# Reshaping a minibinder for a YCII-related protein

The starting design is a helical minibinder of 88 residues that rests its second and third helices against a YCII-related domain-containing protein from Actinomycetes. The target sequence may represent one domain of that protein.

Target: MNKAIFIYDQQAVCGPSEEHRANAMQFRQALGLGVLGSLGASDLTAVPGAHQRGGLLFTARVLPMTTRGTRGTRPRNMGIMVSLTPADEIEIEAREIARGTEHAKIEGIGIEQLQRAALAIDYDGPEVLNPRYRTN

Starting binder: MDFEKIDREYREGIKKVNSADFTDRQKEVIKSVLKFMKDAVKEGATLKELKDLKEFIKENPSKKIADMMIEYLDILIEIVERYDRENQ

Here is the predicted structure of the unmutated complex.
Amino acid sequence: MNKAIFIYDQQAVCGPSEEHRANAMQFRQALGLGVLGSLGASDLTAVPGAHQRGGLLFTARVLPMTTRGTRGTRPRNMGIMVSLTPADEIEIEAREIARGTEHAKIEGIGIEQLQRAALAIDYDGPEVLNPRYRTN
Amino acid sequence: MDFEKIDREYREGIKKVNSADFTDRQKEVIKSVLKFMKDAVKEGATLKELKDLKEFIKENPSKKIADMMIEYLDILIEIVERYDRENQ
């Protein structure tokens, strides 16, 4: 069961059309398994999205920044939603599954920025990929 | 799709990781990636997606860690290649 469905508006997550599913597949392909694996992604689901133009919803496990600007040590489960906007831009939103609280929202990006934007939700420093692959 | 082989080779990969000379954190990360790859194939990951993942993993600065992940991934690629060939 995709628990991320319960922390977003029903209009955004229920009843995807065929066009919505096609856009979700484009987002999945643009992210790629490397980025998705880095985020610990699961339960990938095609959705209408925040703007009813298609989206991809999935659960991720991330290490959020502390309030002191240092890397957190306890993984938290996030519901991540990637949405196509009316301006043909991409919007990515992360909410904590436990409480539905907003963790991050990144707007106005192009498809070429999607991988970097998604990885930025999990703190790994300015010049490295997600820490789950950094074990040196 | 040969789900039994996918699961069997996953369990063998986990055993190899547990017995290899990695730190506990390294073992945790590698096992998480193995599980992700297993689940992705069971959920319909394409051959292209798996090959792209392989190139992504090759960029890991630790060749020892990357090789452990790639060992199982190559098996998954063969399973998917065989499935695609048999279902053209």

Binder residues Phe36, Ala40, Glu49 and Leu53 gather around target Leu33, which lies in a helix. Further along that helix, Phe36 also meets target Leu36 and Gly37, while binder Phe56 covers Gly34 and Val35. Glu49 forms a salt bridge with target Arg28. In the target's loops, Arg132 touches binder Val29, and Arg71 lies near the like-charged binder Arg25.

All structures and binding effects here are computed, with none measured in a laboratory. Every swap is in the binder, and each variant is compared with the parent sequence, meaning the best design up to that point.

## 1. What does Glu49Gln + Asn60Arg do?

Prediction: The pair is expected to hurt, so the parent sequence stays. Both positions lie in helix 3, where Glu49 pairs with target Arg28 and Asn60 has no stable partner. Glutamine keeps the size of glutamate but loses the charge needed for a salt bridge. That is a plausible cause, although the variant cannot be placed reliably on the target and Arg60 may share the blame.

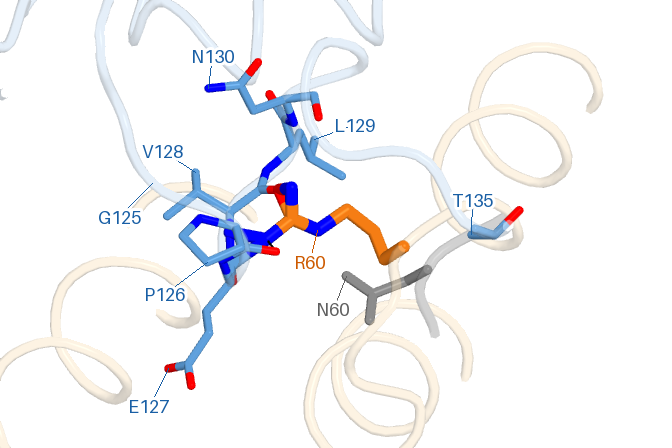
Asn60Arg near target Val128, Leu129 and Asn130, with the old side chain in gray, the new one in orange and target residues in blue. Throughout, dashed lines are the polar contacts of just the one model drawn; the text goes by what most predictions agree on, which may be fewer bonds.

## 2. How does Glu49His fare?

Prediction: The modelled interaction gets weaker, and the swap is dropped. Glu49 offers a negative charge to target Arg28 and also leans against Leu33. Histidine is a mostly neutral ring, unlikely to reproduce that arrangement. Its own contacts are uncertain, but this single swap suggests that the glutamate matters.

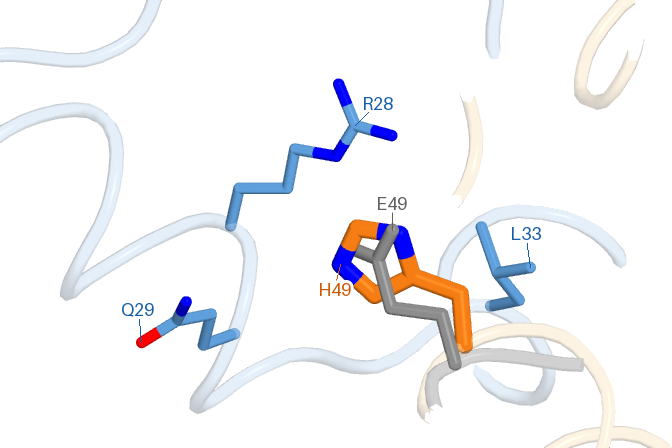
Glu49His, overlaid on the parent's pose, beside target Arg28, Gln29 and Leu33.

## 3. What follows from Val33Ile + Glu49Ile?

Prediction: The predicted effect is negative, and neither swap is kept. Binder Val33, in helix 2, has no consistent contact with the target. Isoleucine at binder position 49 could in principle suit target Leu33, but it cannot pair with Arg28. No trustworthy pose emerges, so the missing charge is only a likely explanation.

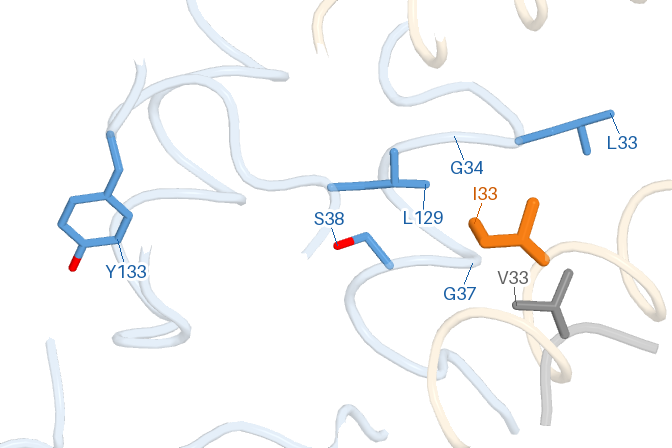
Val33Ile with target residues including Leu33, Gly34, Gly37 and Tyr133.

## 4. What happens with Arg25Gln?

Prediction: Modelled binding is about the same, and the parent sequence stands. Arg25, in helix 2, sits near the positive charge of target Arg71, whereas neutral Gln25 only grazes target Leu63. Removing a repulsion brings no evident gain, perhaps because flexible arginines can move apart and be screened by water.

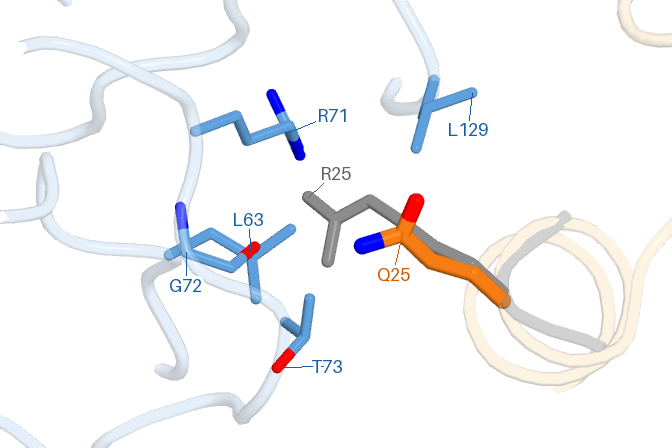
Arg25Gln, with the old binder overlaid on the new pose, near target Leu63, Arg71 and Thr73.

## 5. What is the effect of Asp67Glu?

Prediction: The predicted effect is roughly neutral, so Asp67 stays. The swap lengthens an acidic side chain in helix 4 by one carbon. Although the binder shifts on the target, neither residue makes a lasting contact, which fits the unchanged outcome.

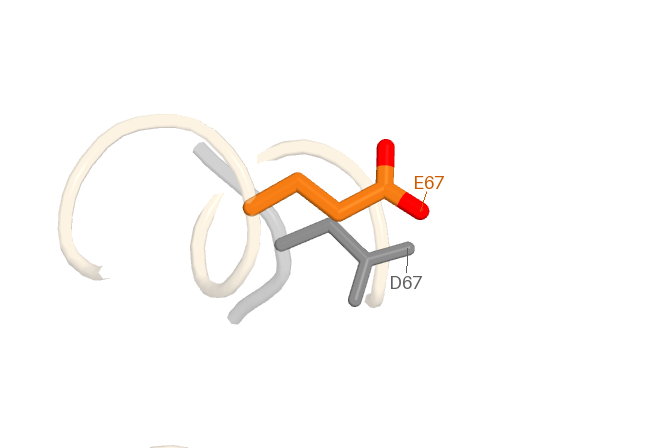
Asp67Glu, with no target residue close enough to draw.

## 6. How does Val29Met + Glu49Ile compare?

Prediction: The modelled interaction gets much weaker, and the variant is discarded. In the parent sequence, Val29 of helix 2 lies against target Arg132, and Glu49 holds the salt bridge. The variant has no dependable placement. Its loss exceeds that of variant 3, which also carries Ile49, hinting that the longer methionine adds a cost of its own.

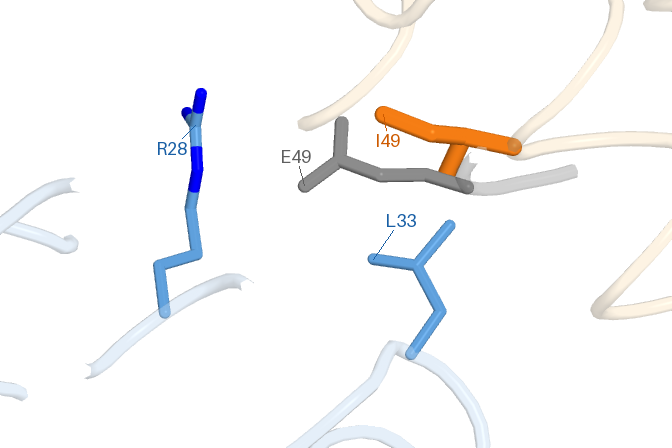
Glu49Ile beside target Arg28 and Leu33.

## 7. What does Glu28Met + Leu53Met do?

Prediction: The pair is expected to help, and this variant becomes the parent sequence. In helix 2, Glu28 has no regular partner, while Met28 reaches target Pro75. In helix 3, Met53 preserves the leucine's contact with target Leu33. The binder also settles differently, bringing its Phe36 against target Ala41 and its Pro61 against target Arg134. Flexible, nonpolar methionines may allow a closer fit, but neither swap can be credited separately.

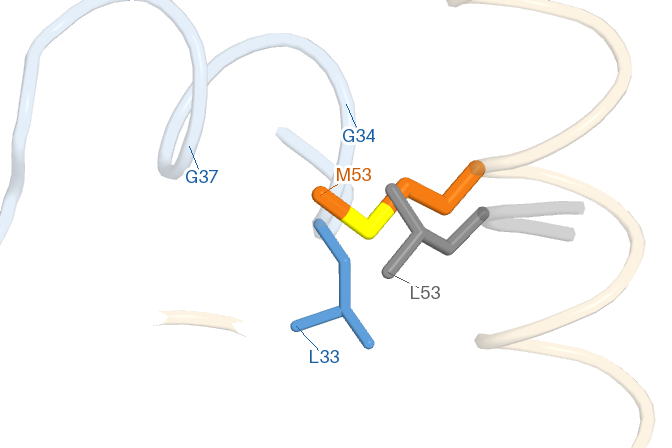
Leu53Met beside target Leu33, Gly34 and Gly37.

## 8. What comes of Pro61Tyr + Ile65Thr?

Prediction: The predicted effect is strongly positive, and both swaps are carried forward. Pro61, in a binder loop, touches target Val128 and Arg134. Tyr61 instead lies against target Arg132 and hydrogen-bonds to Ser38. Position 65, in helix 4, has no persistent target contact before or after. Tyrosine's broad ring and hydroxyl offer the more obvious explanation, though Thr65 may contribute indirectly.

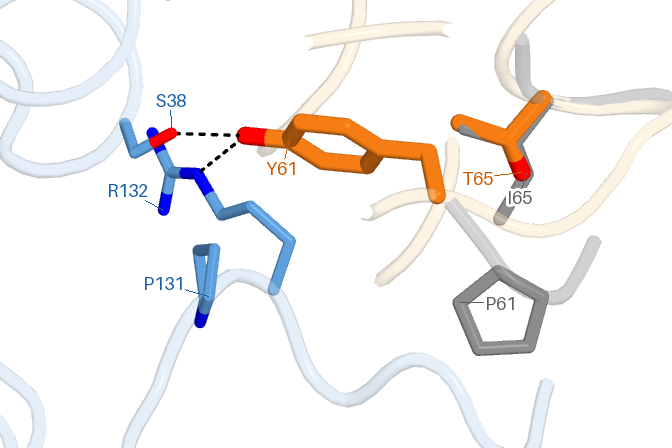
Pro61Tyr + Ile65Thr, with the old binder overlaid on the new pose, and target Ser38, Pro131 and Arg132.

## 9. How does Arg25Lys + Val29Ile fare?

Prediction: These helix 2 swaps are expected to hurt and are left behind. Arg25 now only brushes target Leu63, Arg71 and Thr73, while Lys25 puts its charge close to Arg71. Ile29 retains the valine's contact with target Arg132. Repulsion or extra bulk could be responsible, but relieving a similar repulsion makes little difference in variant 4, so the cause remains unclear.

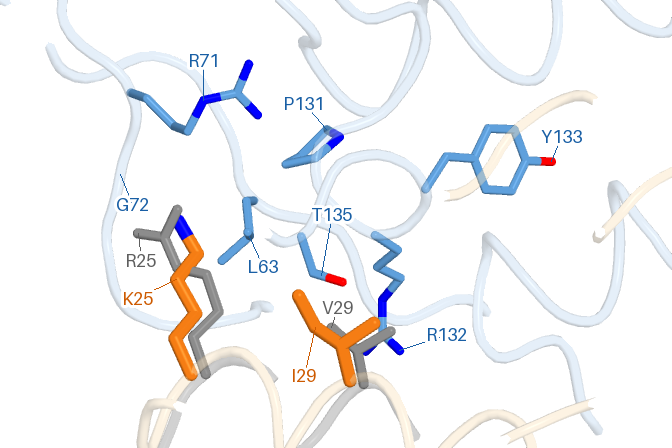
Arg25Lys + Val29Ile with target residues including Leu63, Arg71 and Arg132.

## 10. What happens with Ala40Tyr?

Prediction: The predicted effect is strongly negative, so Ala40 stays. This small helix 2 residue lightly touches target Leu33, which other binder side chains already surround. A tyrosine ring probably cannot fit there, though the variant's placement is too uncertain to confirm a clash.

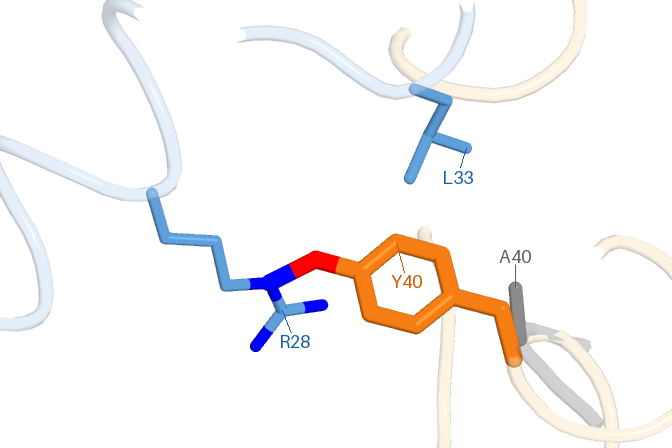
Ala40Tyr beside target Arg28 and Leu33.

## 11. What is the effect of Gly13Phe?

Prediction: The modelled interaction gets weaker, and the parent sequence is retained. Position 13 lies in helix 1, and neither residue engages the target steadily, so the contacts do not explain the loss. A large ring replacing glycine might disturb how the binder's own helices fit together.

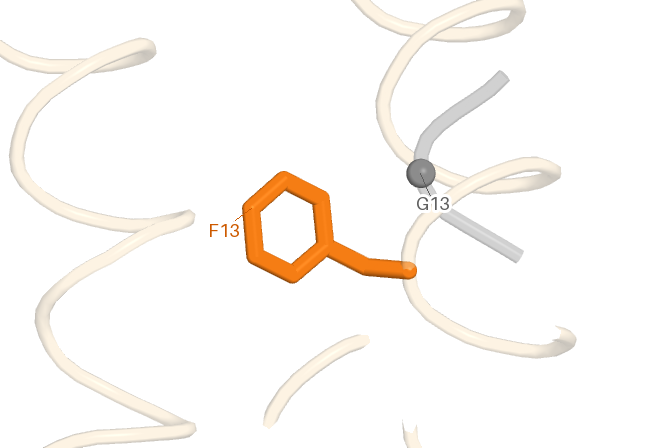
Gly13Phe, with no target residue near enough to appear.

## 12. What does Phe56Tyr do?

Prediction: The modelled interaction gets stronger, and Tyr56 joins the parent sequence. From helix 3, both rings cover target Gly34, Val35 and Pro131. Elsewhere, binder Met28 loses its contact with target Pro75. The added hydroxyl may suit a partly polar edge of the site, but no new hydrogen bond appears and the contacts leave the gain unexplained.

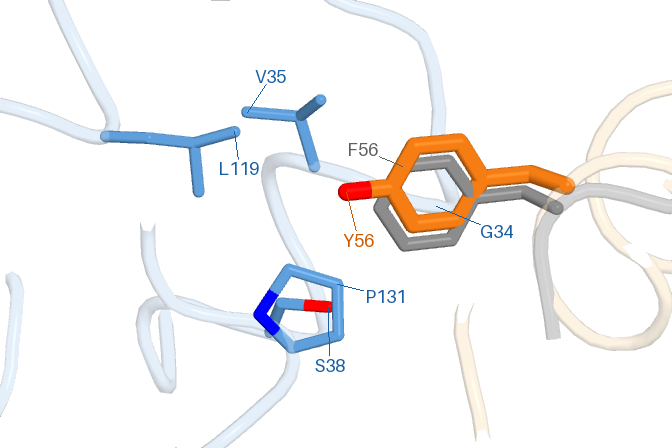
Phe56Tyr among target Gly34, Val35, Ser38, Leu119 and Pro131.

## 13. What follows from Phe36Asn + Tyr61Gln?

Prediction: The pair is expected to hurt badly and is not adopted. In the parent sequence, Phe36 of helix 2 spans target Leu33, Leu36, Gly37 and Ala41. Tyr61 hydrogen-bonds to target Ser38 and now rests on Pro131. Replacing both rings with smaller polar amides probably removes much of the packing surface, and the variant finds no convincing position on the target.

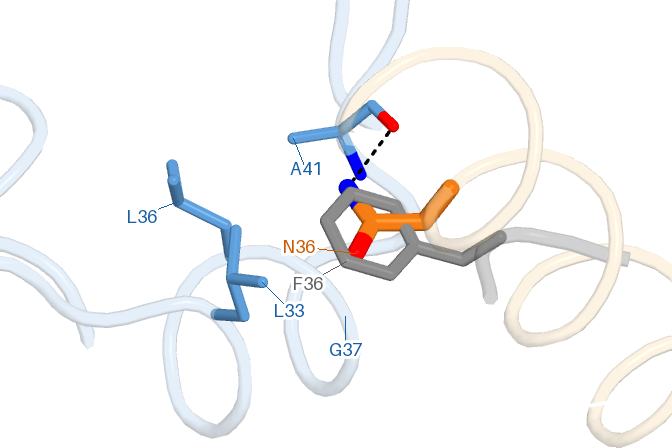
Phe36Asn beside target Leu33, Leu36, Gly37 and Ala41.

## 14. How does Phe36Asn + Leu50Phe compare?

Prediction: The modelled interaction gets far weaker, leaving the parent sequence in place. Asn36 still touches target Gly37 and gains a hydrogen bond to the backbone of Ala41, but it loses Leu33 and Leu36. In helix 3, Phe50 meets target Leu33 more fully than Leu50 does, and binder Ala40 also closes in on it. These gains apparently fail to replace the nonpolar coverage of Phe36, although Phe50 could carry its own penalty.

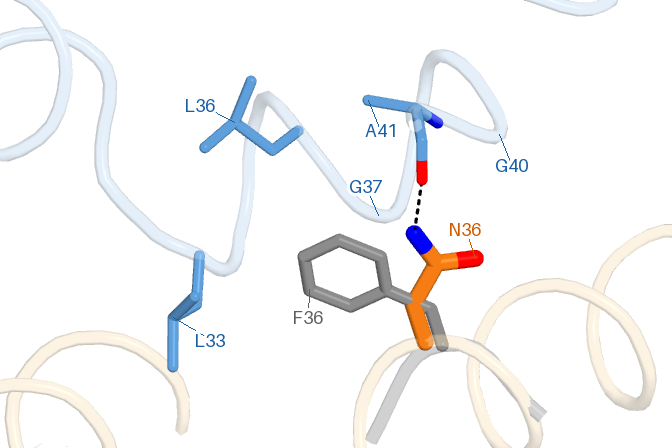
Phe36Asn with target Leu33, Leu36, Gly37, Gly40 and Ala41.

## 15. What comes of Arg25Val + Asn60Asp?

Prediction: A large negative effect is predicted, and both swaps are dropped. Arg25 only skims the target's loops. Asn60, however, now lies against target Pro131 and forms a backbone hydrogen bond with Arg134. Aspartate may put a charge where it is poorly accommodated, while valine is less suited to a helix than arginine. Without a reliable structure for this complex, either explanation is possible.

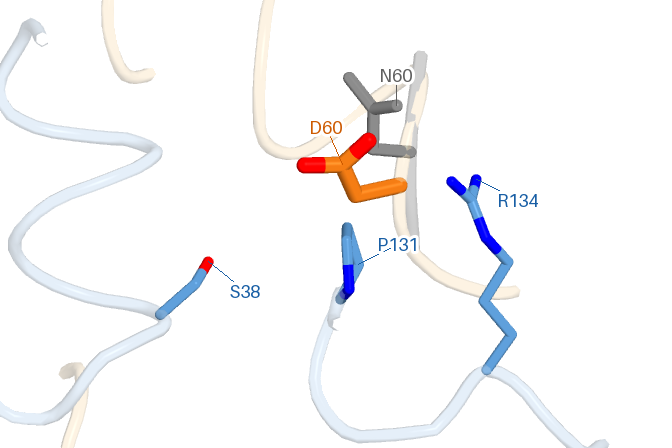
Asn60Asp, overlaid on the parent's pose, near target Ser38, Pro131 and Arg134.

## 16. What happens with Gly13Gln + Tyr56Phe?

Prediction: The predicted effect is negative, so the parent sequence holds. Gln13, like glycine, has no settled target contact. Phe56 keeps target Gly34 and Val35 but trades Pro131 for Leu119. The binder shifts, and its Asn60 and Tyr61 also lose Pro131. Together with variant 12, this supports tyrosine at position 56, although Gln13 may contribute to the loss.

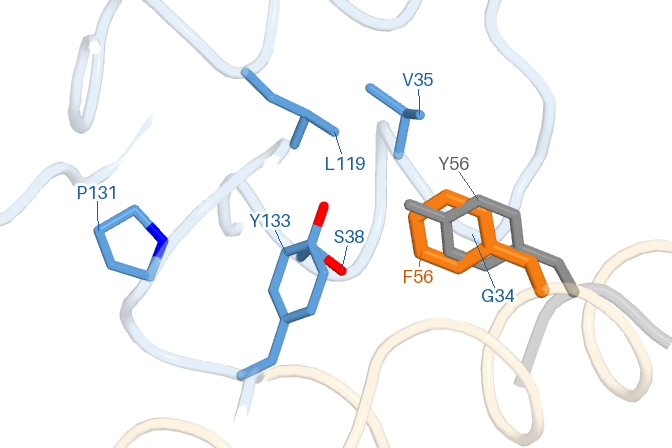
Tyr56Phe with target residues including Gly34, Val35, Leu119 and Pro131.

## Which design comes out ahead?

The best design is variant 12, which carries Glu28Met + Leu53Met + Phe56Tyr + Pro61Tyr + Ile65Thr. Its predicted interaction is far stronger than the starting design's, and its interface is modelled with confidence.

Final binder: MDFEKIDREYREGIKKVNSADFTDRQKMVIKSVLKFMKDAVKEGATLKELKDMKEYIKENYSKKTADMMIEYLDILIEIVERYDRENQ

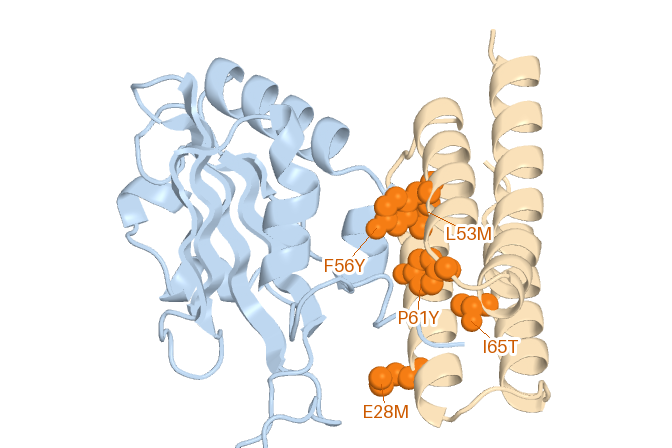
The whole final complex, with the target in pale blue, the binder in pale orange and side chains that differ from the start as orange spheres.

## What does this target want from a binder?

The predictions favor nonpolar coverage of the target helix around Leu33 to Gly37, supplied by binder Phe36, Met53 and Tyr56. Broad rings plausibly suit this stretch because its glycines leave the helix surface open. Beside it, glutamate is favored at binder position 49, where it pairs with target Arg28.

The favored design also engages the target loop around Pro131. Binder Tyr56, Asn60 and Tyr61 gather on that proline, and binder Val29 meets target Arg132. Neutral polar groups complete the site, with Tyr61 hydrogen-bonding to target Ser38 and Asn60 making a backbone hydrogen bond with target Arg134.

Single swaps argue against bulky rings at binder positions 13 and 40, and against histidine at 49. Combined swaps suggest, less directly, avoiding other uncharged residues at 49, small amides at 36 and 61, larger side chains at 29 and a charge at 60.